# Editing an antibody Fv against an actinomycete response regulator

How do you bind a surface where a few greasy side chains sit among arginines, lysines and glutamates? Covering the nonpolar parts risks cutting their charged neighbors off from water, so a binder has to balance packing against polar partnerships. That is the problem on this largely helical site of a response regulator transcription factor from Actinomycetes.

Target sequence: MINSALAGHDDVSQWKKRLVNVSLLSSREREVFLLLGNGSANREIAKRLSLSERTVKAHLTRIMIKLEVESRLQAGLVSCVYQLDARSSIPG

Starting Fv: VH: EVKLEESGGGLVQPGRSMKLSCVASGFTYNIFIANWVRQSPEKGLEWIAQILGINGETETYYSDSVKGRFTISRDDSKSSVYLQMKNLRSEDMGIYYCTWLKNRKYNWGQGTSVTVSS VL: DVVMTQTPLSLPVSLGDQASISCRSSQSLLGRYGSALLHWYLQKPGQSPKLLIHRVSNRASGVPDRFSGSGSGTDFTLKISRVEAEDLGVYFCSQTDHFPETFGGGTKLELK

Modelled complex:
């Protein structure tokens, strides 16, 4: 029980390290990044932001490089954690 | 630690070509953003070109002032980025820097000078 | 492209003076979830630009606390509380919020 709690802390620490890199994202990249965390596909993102799918792919490439992640899935996980962390600081 | 070293500058006649190189240590071929930025007395610091790479896929971008004349490329086996400059003009004269995003900042080389003179 | 306008172009000082450099962007540099992507560089003679401050007010490693940055929207300021000889050179602002990165025209900090 105790060891699994500590393992959970290591997983959160990995994602927290990625969260500091979110500050590198441009305004347009942040919009794409947030939609990745909602599970949106590139076509959906392109439609919502009035961009071509090619342009969305370019933003995604920059997001992945800046966040130091290897895949769209990992970028989406960072976005999901980012948005959940932001909501947890709202109550009060 | 990232170290960047530009080379290939010098004197060139208008209308001729020149190729600049940038060698990076600590460079990983799977993920990178690299740029060329030039500095001239007339225009100051000016972004010229960018290359994005992830797992062998490559995307390139150019300022309007050089589009169609300049080509940015990379060679991962040599940890290198290149700028092929064709049909050089006097307004291309300046110091050319490569930059590489690492440790949440763009790292700059020392620059290589390009003089365009007849 | 976002145009970055710096003033003044030249700033003559005596050692120990306070110095203030202004940078204005042609578009708002929004920082909805953090500071705007507005940065300051110092270029000493014969050297490449070196990062001083990133995201408006965050000093880069090794930058002394006499350097401070502030601002939001379209108006940004770099201040040096007491100018030292090592601070002389050309200061540039830049933005990375709207591709491509663009730079201010520079402010030369020099002795009177």
């Amino acid at each position: 029980m105790i060891n699994s709690a500590l393992a959970g802390h290591d997983d959160v620490s990995q994602w927290k390290k990625r969260l500091v890199n979110v500050s590198l994202l441009s305004s347009r990249e942040r919009e794409v990044f947030l939609l990745l965390g909602n599970g949106s596909a590139n076509r959906e993102i392109a439609k919502r932001l009035s961009l071509s799918e090619r342009t969305v792919k370019a933003h995604l490439t920059r997001i992945m490089i800046k966040l130091e992640v290897e895949s769209r899935l990992q970028a989406g996980l960072v976005s999901c954690v980012y948005q959940l962390d932001a909501r947890s600081s709202i109550p009060g | 630690e990232v170290k960047l070293e530009e080379s290939g500058g010098g004197l060139v006649q208008p209308g001729r070509s020149m190729k600049l190189s940038c060698v990076a240590s600590g460079f990983t071929y799977n993920i990178f953003i690299a740029n060329w930025v030039r500095q001239s007395p007339e225009k100051g610091l000016e972004w010229i070109a960018q290359i994005l790479g992830i797992n062998g896929e490559t995307e390139t971008y150019y300022s309007d002032s050089v589009k169609g004349r300049f080509t940015i490329s990379r060679d991962d086996s040599k940890s290198s980025v290149y700028l092929q400059m064709k049909n050089l003009r006097s307004e291309d004269m300046g110091i050319y820097y490569c930059t590489w995003l690492k440790n949440r900042k763009y790292n700059w080389g020392q620059g290589t000078s390009v003089t365009v003179s007849s | 492209d976002v145009v970055m306008t710096q003033t003044p172009l030249s700033l003559p000082v005596s050692l120990g003076d306070q110095a203030s450099i202004s940078c204005r962007s042609s578009q708002s540099l929004l920082g909805r979830y953090g500071s705007a992507l507005l940065h300051w560089y110092l270029q000493k003679p014969g050297q490449s630009p070196k990062l001083l401050i990133h995201r408006v007010s965050n000093r880069a490693s090794g930058v002394p606390d006499r350097f401070s940055g502030s601002g939001s929207g379209t108006d940004f300021t770099l201040k040096i509380s007491r100018v030292e000889a090592e601070d002389l050179g050309v200061y540039f602002c830049s933005q990375t919020d709207h591709f491509p990165e663009t730079f201010g025209g520079g402010t030369k900090l020099e002795l009177k």

All structures and binding effects here come from computation, not measurement. Binder residues are marked HC (heavy chain) or LC (light chain), and unmarked residues belong to the target. Numbering runs sequentially along each chain rather than following an antibody scheme. Each trial starts from the best design so far and is compared with it.

## HC Ile33Leu

Due to HC Ile33Leu, the predicted interaction is reinforced. The original CDR-H1 isoleucine rests against target Ile65 and Lys66. Leucine keeps the Ile65 contact, and HC Tyr61 now meets target Ala58. Since the two side chains are isomers, the gain probably comes from shape: moving the branch away from the backbone may let the surfaces settle together better. The edit is carried forward.

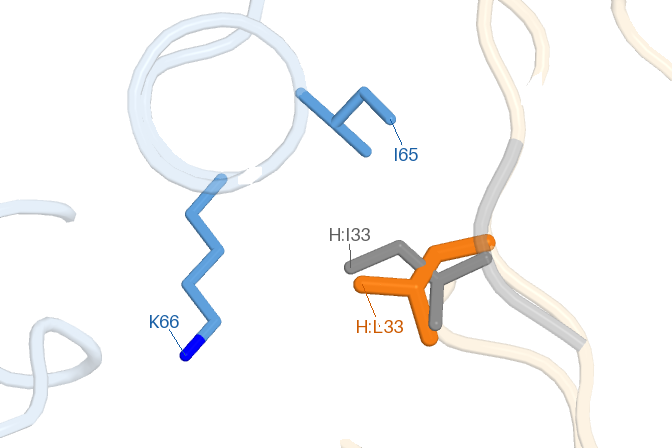
HC Ile33Leu beside target Ile65 and Lys66, with the old side chain gray, the new one orange and target residues blue, as in all the close-ups. Throughout, dashed lines are the polar contacts of just the one model drawn; a bond that most other predictions lack is treated as absent in the text.

## LC Gly34Glu

For binding to the target, LC Gly34Glu is predicted to be neutral. The CDR-L1 glycine only grazes target Arg30, whereas glutamate lies against it and forms a salt bridge. An exposed ion pair often just repays the cost of shedding water and immobilizing two flexible side chains, which may be the case here. Glycine stays.

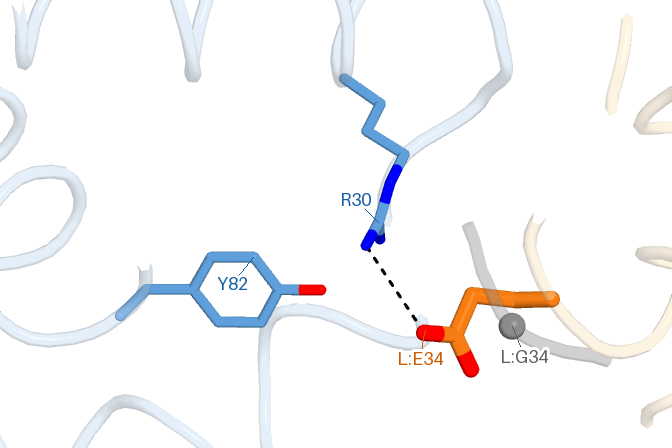
LC Gly34Glu with target Arg30 and Tyr82.

## LC Tyr33Val

With LC Tyr33Val, modelled binding is essentially unaffected. The CDR-L1 tyrosine leans on target Arg30 and Leu34, and its backbone hydrogen bonds to Arg30. Valine makes no lasting contact at all. Apparently these interactions contribute less than their appearance suggests. With nothing gained, tyrosine is retained.

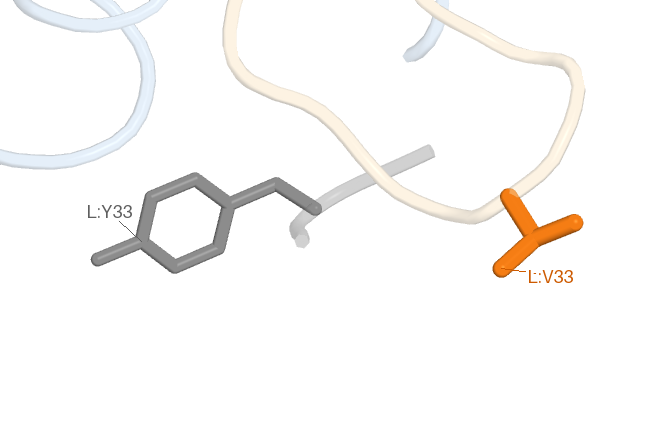
LC Tyr33Val, with the old binder overlaid on the new pose and no target residue near enough to draw.

## HC Phe32Ala and LC Arg55Phe

Relative to the best design so far, HC Phe32Ala with LC Arg55Phe leaves the predicted association about the same. In CDR-H1, alanine sits against target Ile65, which phenylalanine only brushed. In CDR-L2, the new phenylalanine covers target Ser23 as arginine did. Neither original side chain looks essential, though opposite effects could be cancelling. Neither edit is kept.

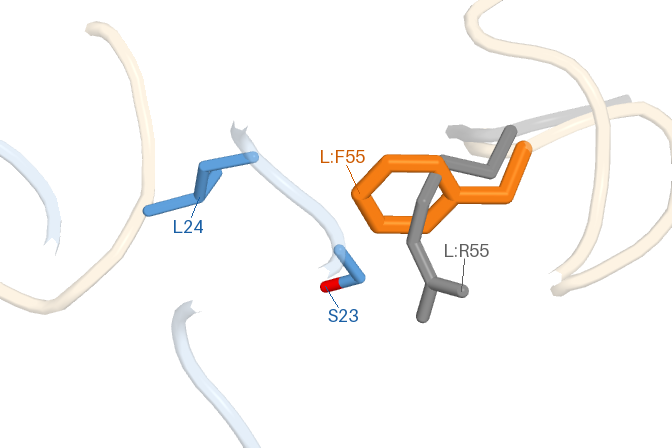
LC Arg55Phe with target Ser23 and Leu24.

## LC Phe99Thr

It seems that LC Phe99Thr is unfavorable to binding in the model. The CDR-L3 phenylalanine lies against target Arg62, and threonine has no stable contact to replace that. An aromatic ring offers a broad face for both the aliphatic stem and the flat charged tip of arginine, which a small polar residue probably cannot match. Phenylalanine stays.

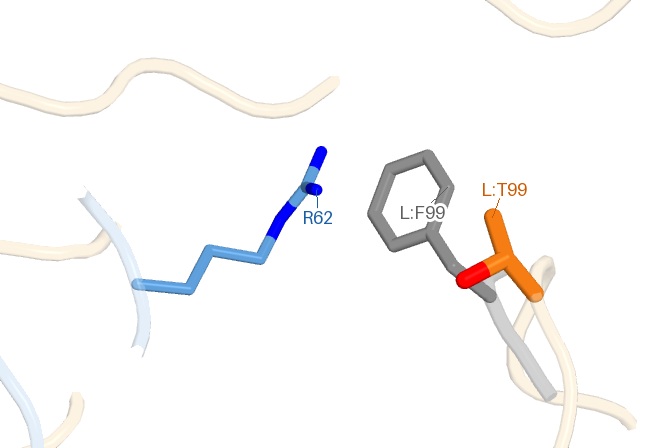
LC Phe99Thr next to target Arg62.

## LC Tyr33Glu

The LC Tyr33Glu variant behaves as an equivalent binder in the prediction. Tyrosine's contacts with target Arg30 and Leu34 give way to a glancing touch on Tyr82, and the acid forms no salt bridge to Arg30. Taken with the valine result, this suggests a position that tolerates quite different chemistry. The edit is not adopted.

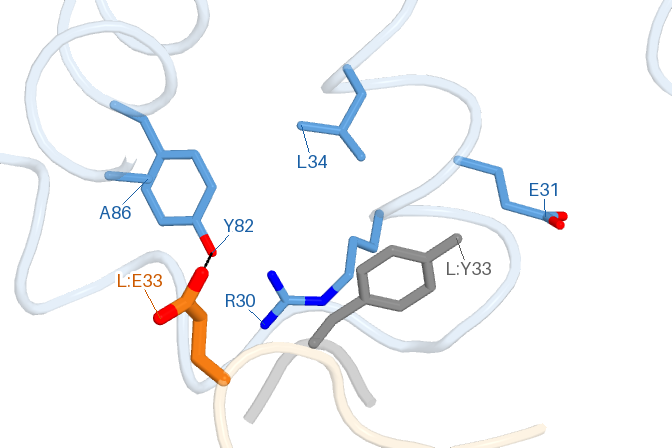
LC Tyr33Glu among target Arg30, Glu31, Leu34, Tyr82 and Ala86.

## HC Ile31Arg

HC Ile31Arg is computed to reinforce the interaction. The CDR-H1 isoleucine contacts target Ile65, while arginine reaches into the adjoining acidic loop, resting on Glu68 and forming a salt bridge with Glu70. A polar residue may suit this boundary between nonpolar and charged surface, although one substitution cannot show that the salt bridge is responsible. Arginine is carried forward.

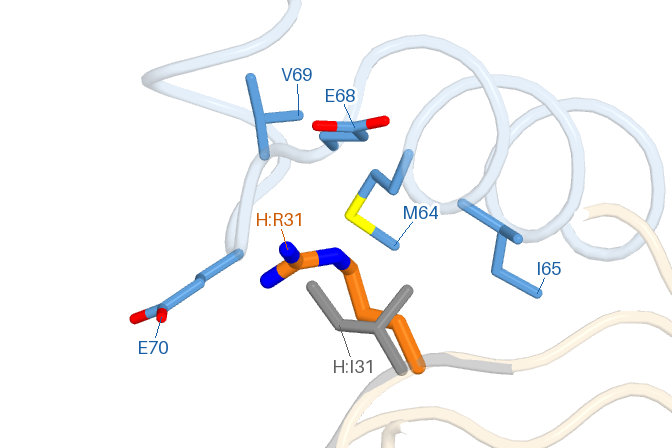
HC Ile31Arg with target Met64, Ile65, Glu68, Val69 and Glu70.

## LC Asp97Asn

For predicted binding, LC Asp97Asn is neutral. The CDR-L3 aspartate sits against target Ser27 and hydrogen bonds to it, including to its backbone. Asparagine also hydrogen bonds to Ser27, with one bond running backbone to backbone. Elsewhere, the salt bridge from LC Arg32 to target Glu31 disappears. The amide has almost the same shape as the acid, so the negative charge appears dispensable. Aspartate remains.

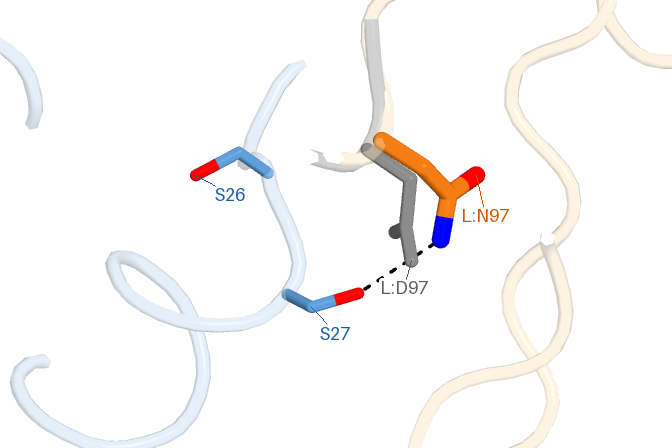
LC Asp97Asn beside target Ser26 and Ser27.

## HC Leu33Pro

With HC Leu33Pro, predicted binding suffers severely. Leucine touches target Ile65 and Lys66 only lightly in this comparison, yet the proline variant cannot be placed on the target with any confidence. Proline removes a backbone NH and restricts the chain's geometry, so distortion at the base of CDR-H1 is a plausible cause. Without a reliable complex, that is conjecture. Leucine stays.

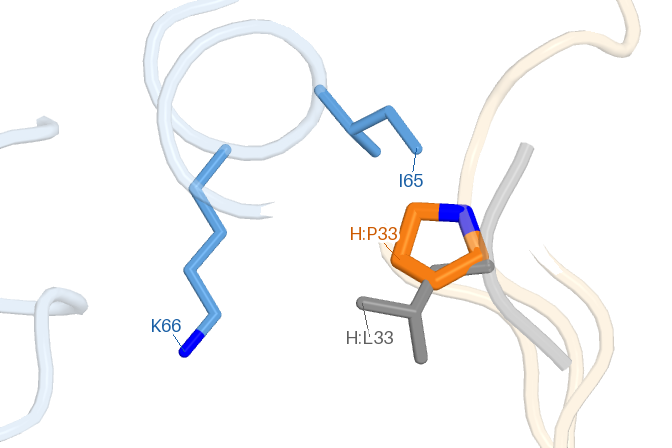
HC Leu33Pro with target Ile65 and Lys66.

## HC Arg31Asp and HC Phe32Leu

Together, HC Arg31Asp and HC Phe32Leu hardly alter the computed association. Aspartate gives up arginine's contacts with target Glu68 and Glu70 and rests on Ile65, which the new leucine skims just as phenylalanine did. HC Leu33 gains contact with Lys66, and HC Ile54 with Ile65. That packing may offset the lost salt bridge, or the bridge may never have been worth much. Neither edit is kept.

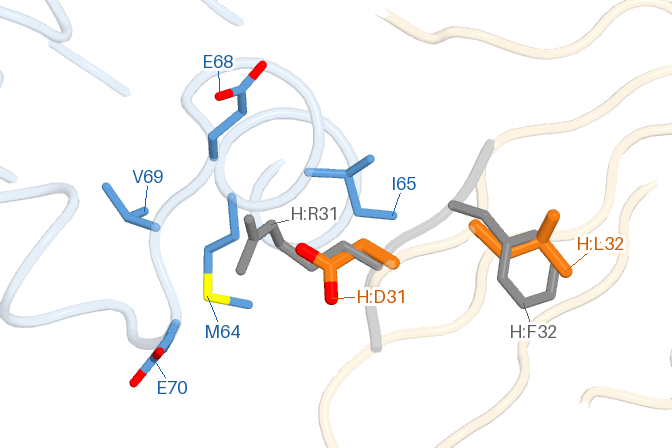
HC Arg31Asp and HC Phe32Leu near target Met64, Ile65, Glu68, Val69 and Glu70.

## HC Leu52Phe

HC Leu52Phe seems inconsequential for modelled binding. The CDR-H2 leucine covers target Thr61, Arg62 and Ile65, and phenylalanine extends that footprint to Ala58. Other contacts shift too. HC Ile54 reaches Thr61, LC Tyr33 reaches Tyr82, and HC Glu59 trades its Thr61 hydrogen bond for a salt bridge to Arg54. Meanwhile, HC Arg31 and HC Asn55 lose their bonds to Glu70. The gains and losses appear to balance, and leucine is retained.

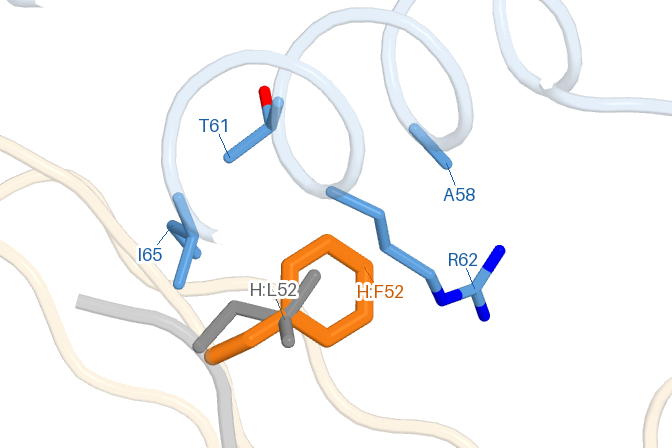
HC Leu52Phe against target Ala58, Thr61, Arg62 and Ile65.

## HC Arg104Ser and LC Arg55Tyr

The variant with HC Arg104Ser and LC Arg55Tyr is predicted to be a compromised binder. The CDR-H3 arginine stretches across target Val20, Asn21 and Leu24, whereas serine offers only a hydrogen bond to Asn21. Tyrosine keeps the Ser23 contact and adds a hydrogen bond to its backbone, while the LC Arg32 salt bridge to Glu31 is lost. Losing arginine's long packing surface is a reasonable suspect, but the edits are not tested separately. Both are discarded.

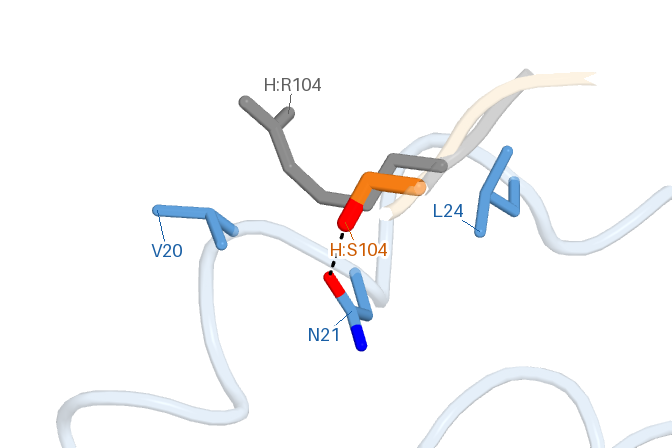
HC Arg104Ser with target Val20, Asn21 and Leu24.

## LC Leu37Tyr

Due to LC Leu37Tyr, the modelled interaction is undermined. The CDR-L1 leucine rests on target Ser26. Tyrosine contacts Ser23 and Leu25 and hydrogen bonds to their backbones and to Arg30. However, the HC Arg31 salt bridge to Glu70 and the LC Tyr33 backbone bond to Arg30 both vanish. The larger ring may win its local contacts by nudging the rest of the Fv out of position. Leucine stays.

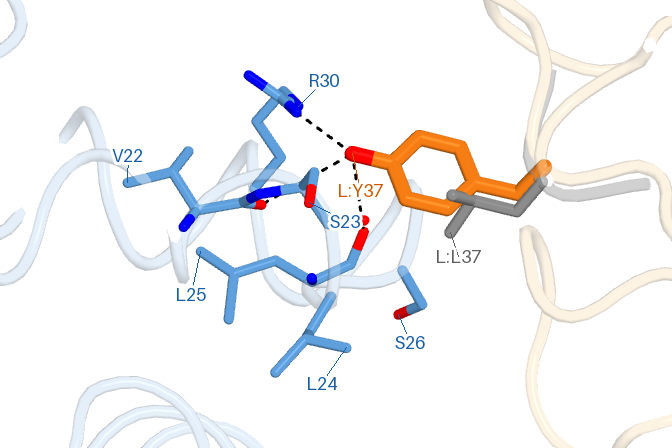
LC Leu37Tyr among target Val22, Ser23, Leu24, Leu25, Ser26 and Arg30.

## HC Leu101Pro

For binding to the target, HC Leu101Pro is predicted to be highly detrimental. The CDR-H3 leucine lies against target Lys66, and proline holds no contact there. HC Leu52 also leaves Ile65, HC Glu59 loses its Thr61 hydrogen bond, and HC Arg31 loses Glu70. New contacts from HC Leu33 to Arg62, HC Ile54 to Thr61 and HC Glu57 to Lys57 do not compensate. Such widespread change suggests that proline reshapes the loop and shifts the heavy chain's seating. The edit is dropped.

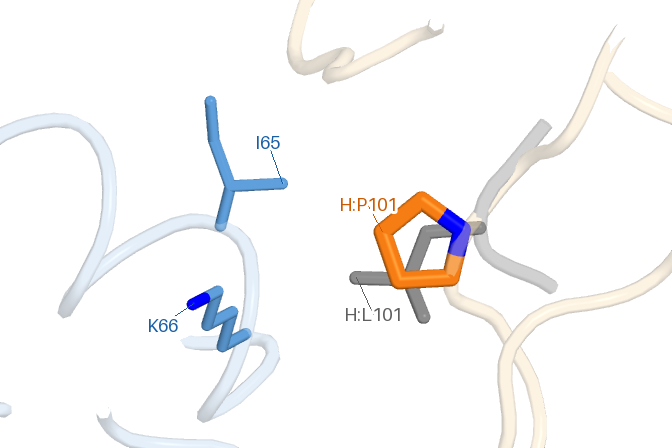
HC Leu101Pro near target Ile65 and Lys66.

## HC Phe32Ile and LC Arg55His

With HC Phe32Ile and LC Arg55His, predicted binding improves. Isoleucine, like phenylalanine, only grazes target Ile65, while histidine keeps the Ser23 contact and adds a hydrogen bond to its backbone. HC Leu33 now packs against Lys66 and HC Ile54 against Ile65, although the salt bridges from HC Arg31 to Glu70 and LC Arg32 to Glu31 are lost.

Similar packing gains and a similar Ser23 bond appear separately in earlier variants that do not improve, so the contacts do not fully explain this result. The credit belongs to the pair, and both edits are carried forward.

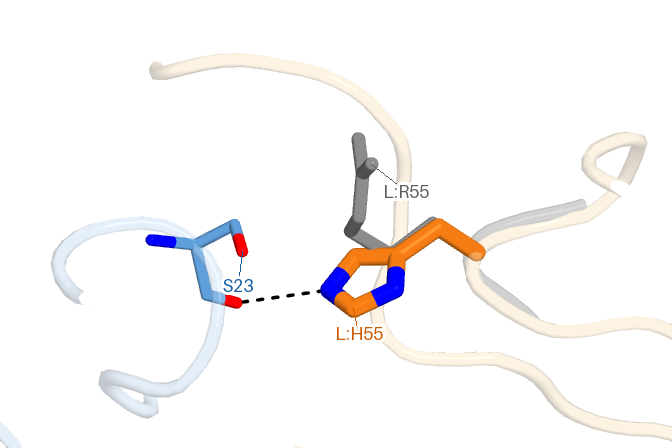
LC Arg55His beside target Ser23.

## HC Asn55Ser and LC Leu37Ile

Relative to the best design so far, HC Asn55Ser with LC Leu37Ile weakens the predicted association. The CDR-H2 asparagine hydrogen bonds to the backbone of target Glu70, whereas the shorter serine makes no persistent contact. Leucine skims Ser23 through Ser26, and isoleucine does much the same but misses Leu24. Either the lost bond or the altered branching could be responsible. Neither edit is kept.

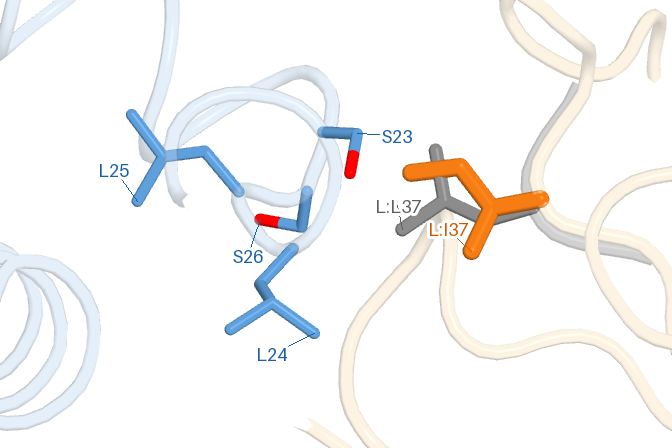
LC Leu37Ile along target Ser23, Leu24, Leu25 and Ser26.

## LC Asp97Glu

LC Asp97Glu appears unfavorable to computed binding. Aspartate hydrogen bonds to the backbone of target Ser27, partly through its own backbone, while glutamate merely rests against that residue. A new hydrogen bond from HC Arg104 to the Val20 backbone and an LC Leu37 contact with Ser26 do not make up the difference. Since asparagine is tolerated and glutamate is not, length seems to matter more here than charge. Aspartate stays.

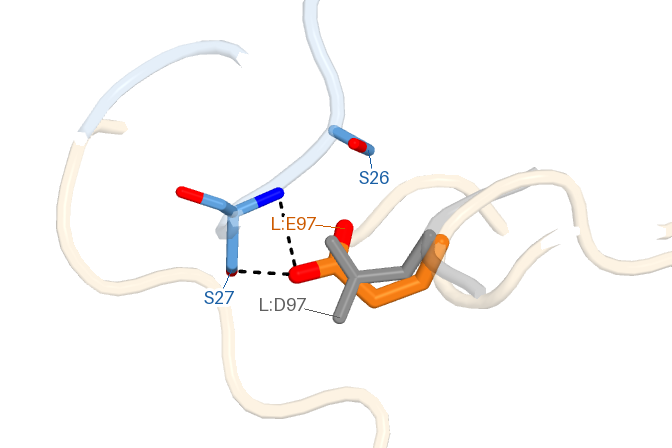
LC Asp97Glu next to target Ser26 and Ser27.

## HC Arg31Asp

The HC Arg31Asp variant is modelled as roughly equivalent to the best design so far. Arginine now contacts target Ile65 and Glu68 without a salt bridge, and aspartate keeps only Ile65. Reversing the charge on its own thus costs little in this background, which suggests that arginine's earlier advantage over isoleucine reflects polarity or shape more than positive charge. Arginine is retained.

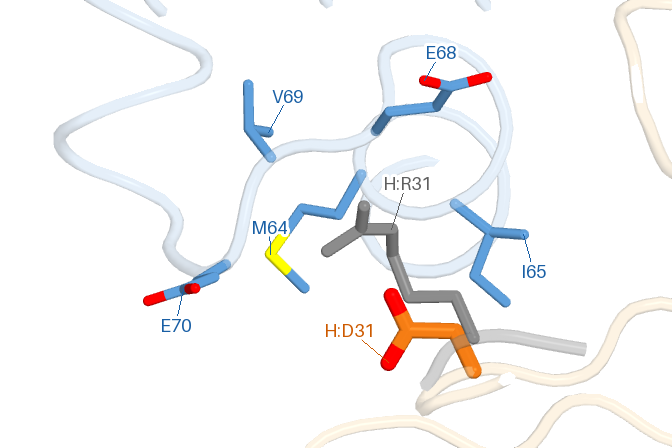
HC Arg31Asp with target Met64, Ile65, Glu68, Val69 and Glu70.

## The resulting design

The overall best design carries HC Ile31Arg, HC Phe32Ile, HC Ile33Leu and LC Arg55His. It is predicted to bind far better than the starting Fv, with a confidently modelled interface.

Final Fv: VH: EVKLEESGGGLVQPGRSMKLSCVASGFTYNRILANWVRQSPEKGLEWIAQILGINGETETYYSDSVKGRFTISRDDSKSSVYLQMKNLRSEDMGIYYCTWLKNRKYNWGQGTSVTVSS VL: DVVMTQTPLSLPVSLGDQASISCRSSQSLLGRYGSALLHWYLQKPGQSPKLLIHHVSNRASGVPDRFSGSGSGTDFTLKISRVEAEDLGVYFCSQTDHFPETFGGGTKLELK

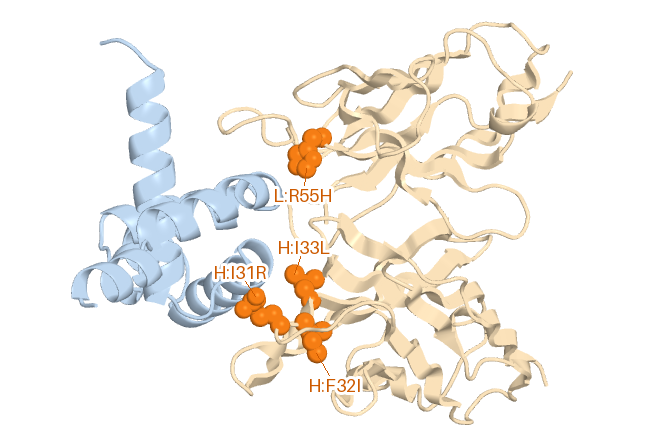
The whole final complex, with the target pale blue, the binder pale orange and side chains that differ from the start shown as orange spheres.

## What this target wants from a binder

The predictions favor nonpolar packing along the target helix from Thr61 to Lys66. HC Leu33, HC Leu52 and HC Ile54 surround Ile65, HC Leu101 covers Lys66, and the ring of LC Phe99 lies against Arg62. Leucine is preferred to isoleucine at HC 33, while extra bulk at HC 52 brings no net gain.

Around that core, the models favor polar residues of suitable reach. LC 97 takes a short aspartate or asparagine at Ser27, and HC 31 accepts arginine or aspartate. LC His55 at Ser23 is supported only together with HC Ile32. HC Arg104 over Val20 and Asn21, and HC Asn55 at the Glu70 backbone, are sensible to keep, though their evidence also comes from paired edits. HC Gln50 bonds to Arg62 and HC Glu59 to Lys57 and Thr61, but neither is tested.

The predictions argue against proline at HC 33 or HC 101, threonine at LC 99, glutamate at LC 97 and tyrosine at LC 37. The substitutions tried at LC 33 and LC 34 make little difference. On this surface, an added salt bridge or hydrogen bond does not by itself predict a better binder, so check what each edit does to the rest of the interface.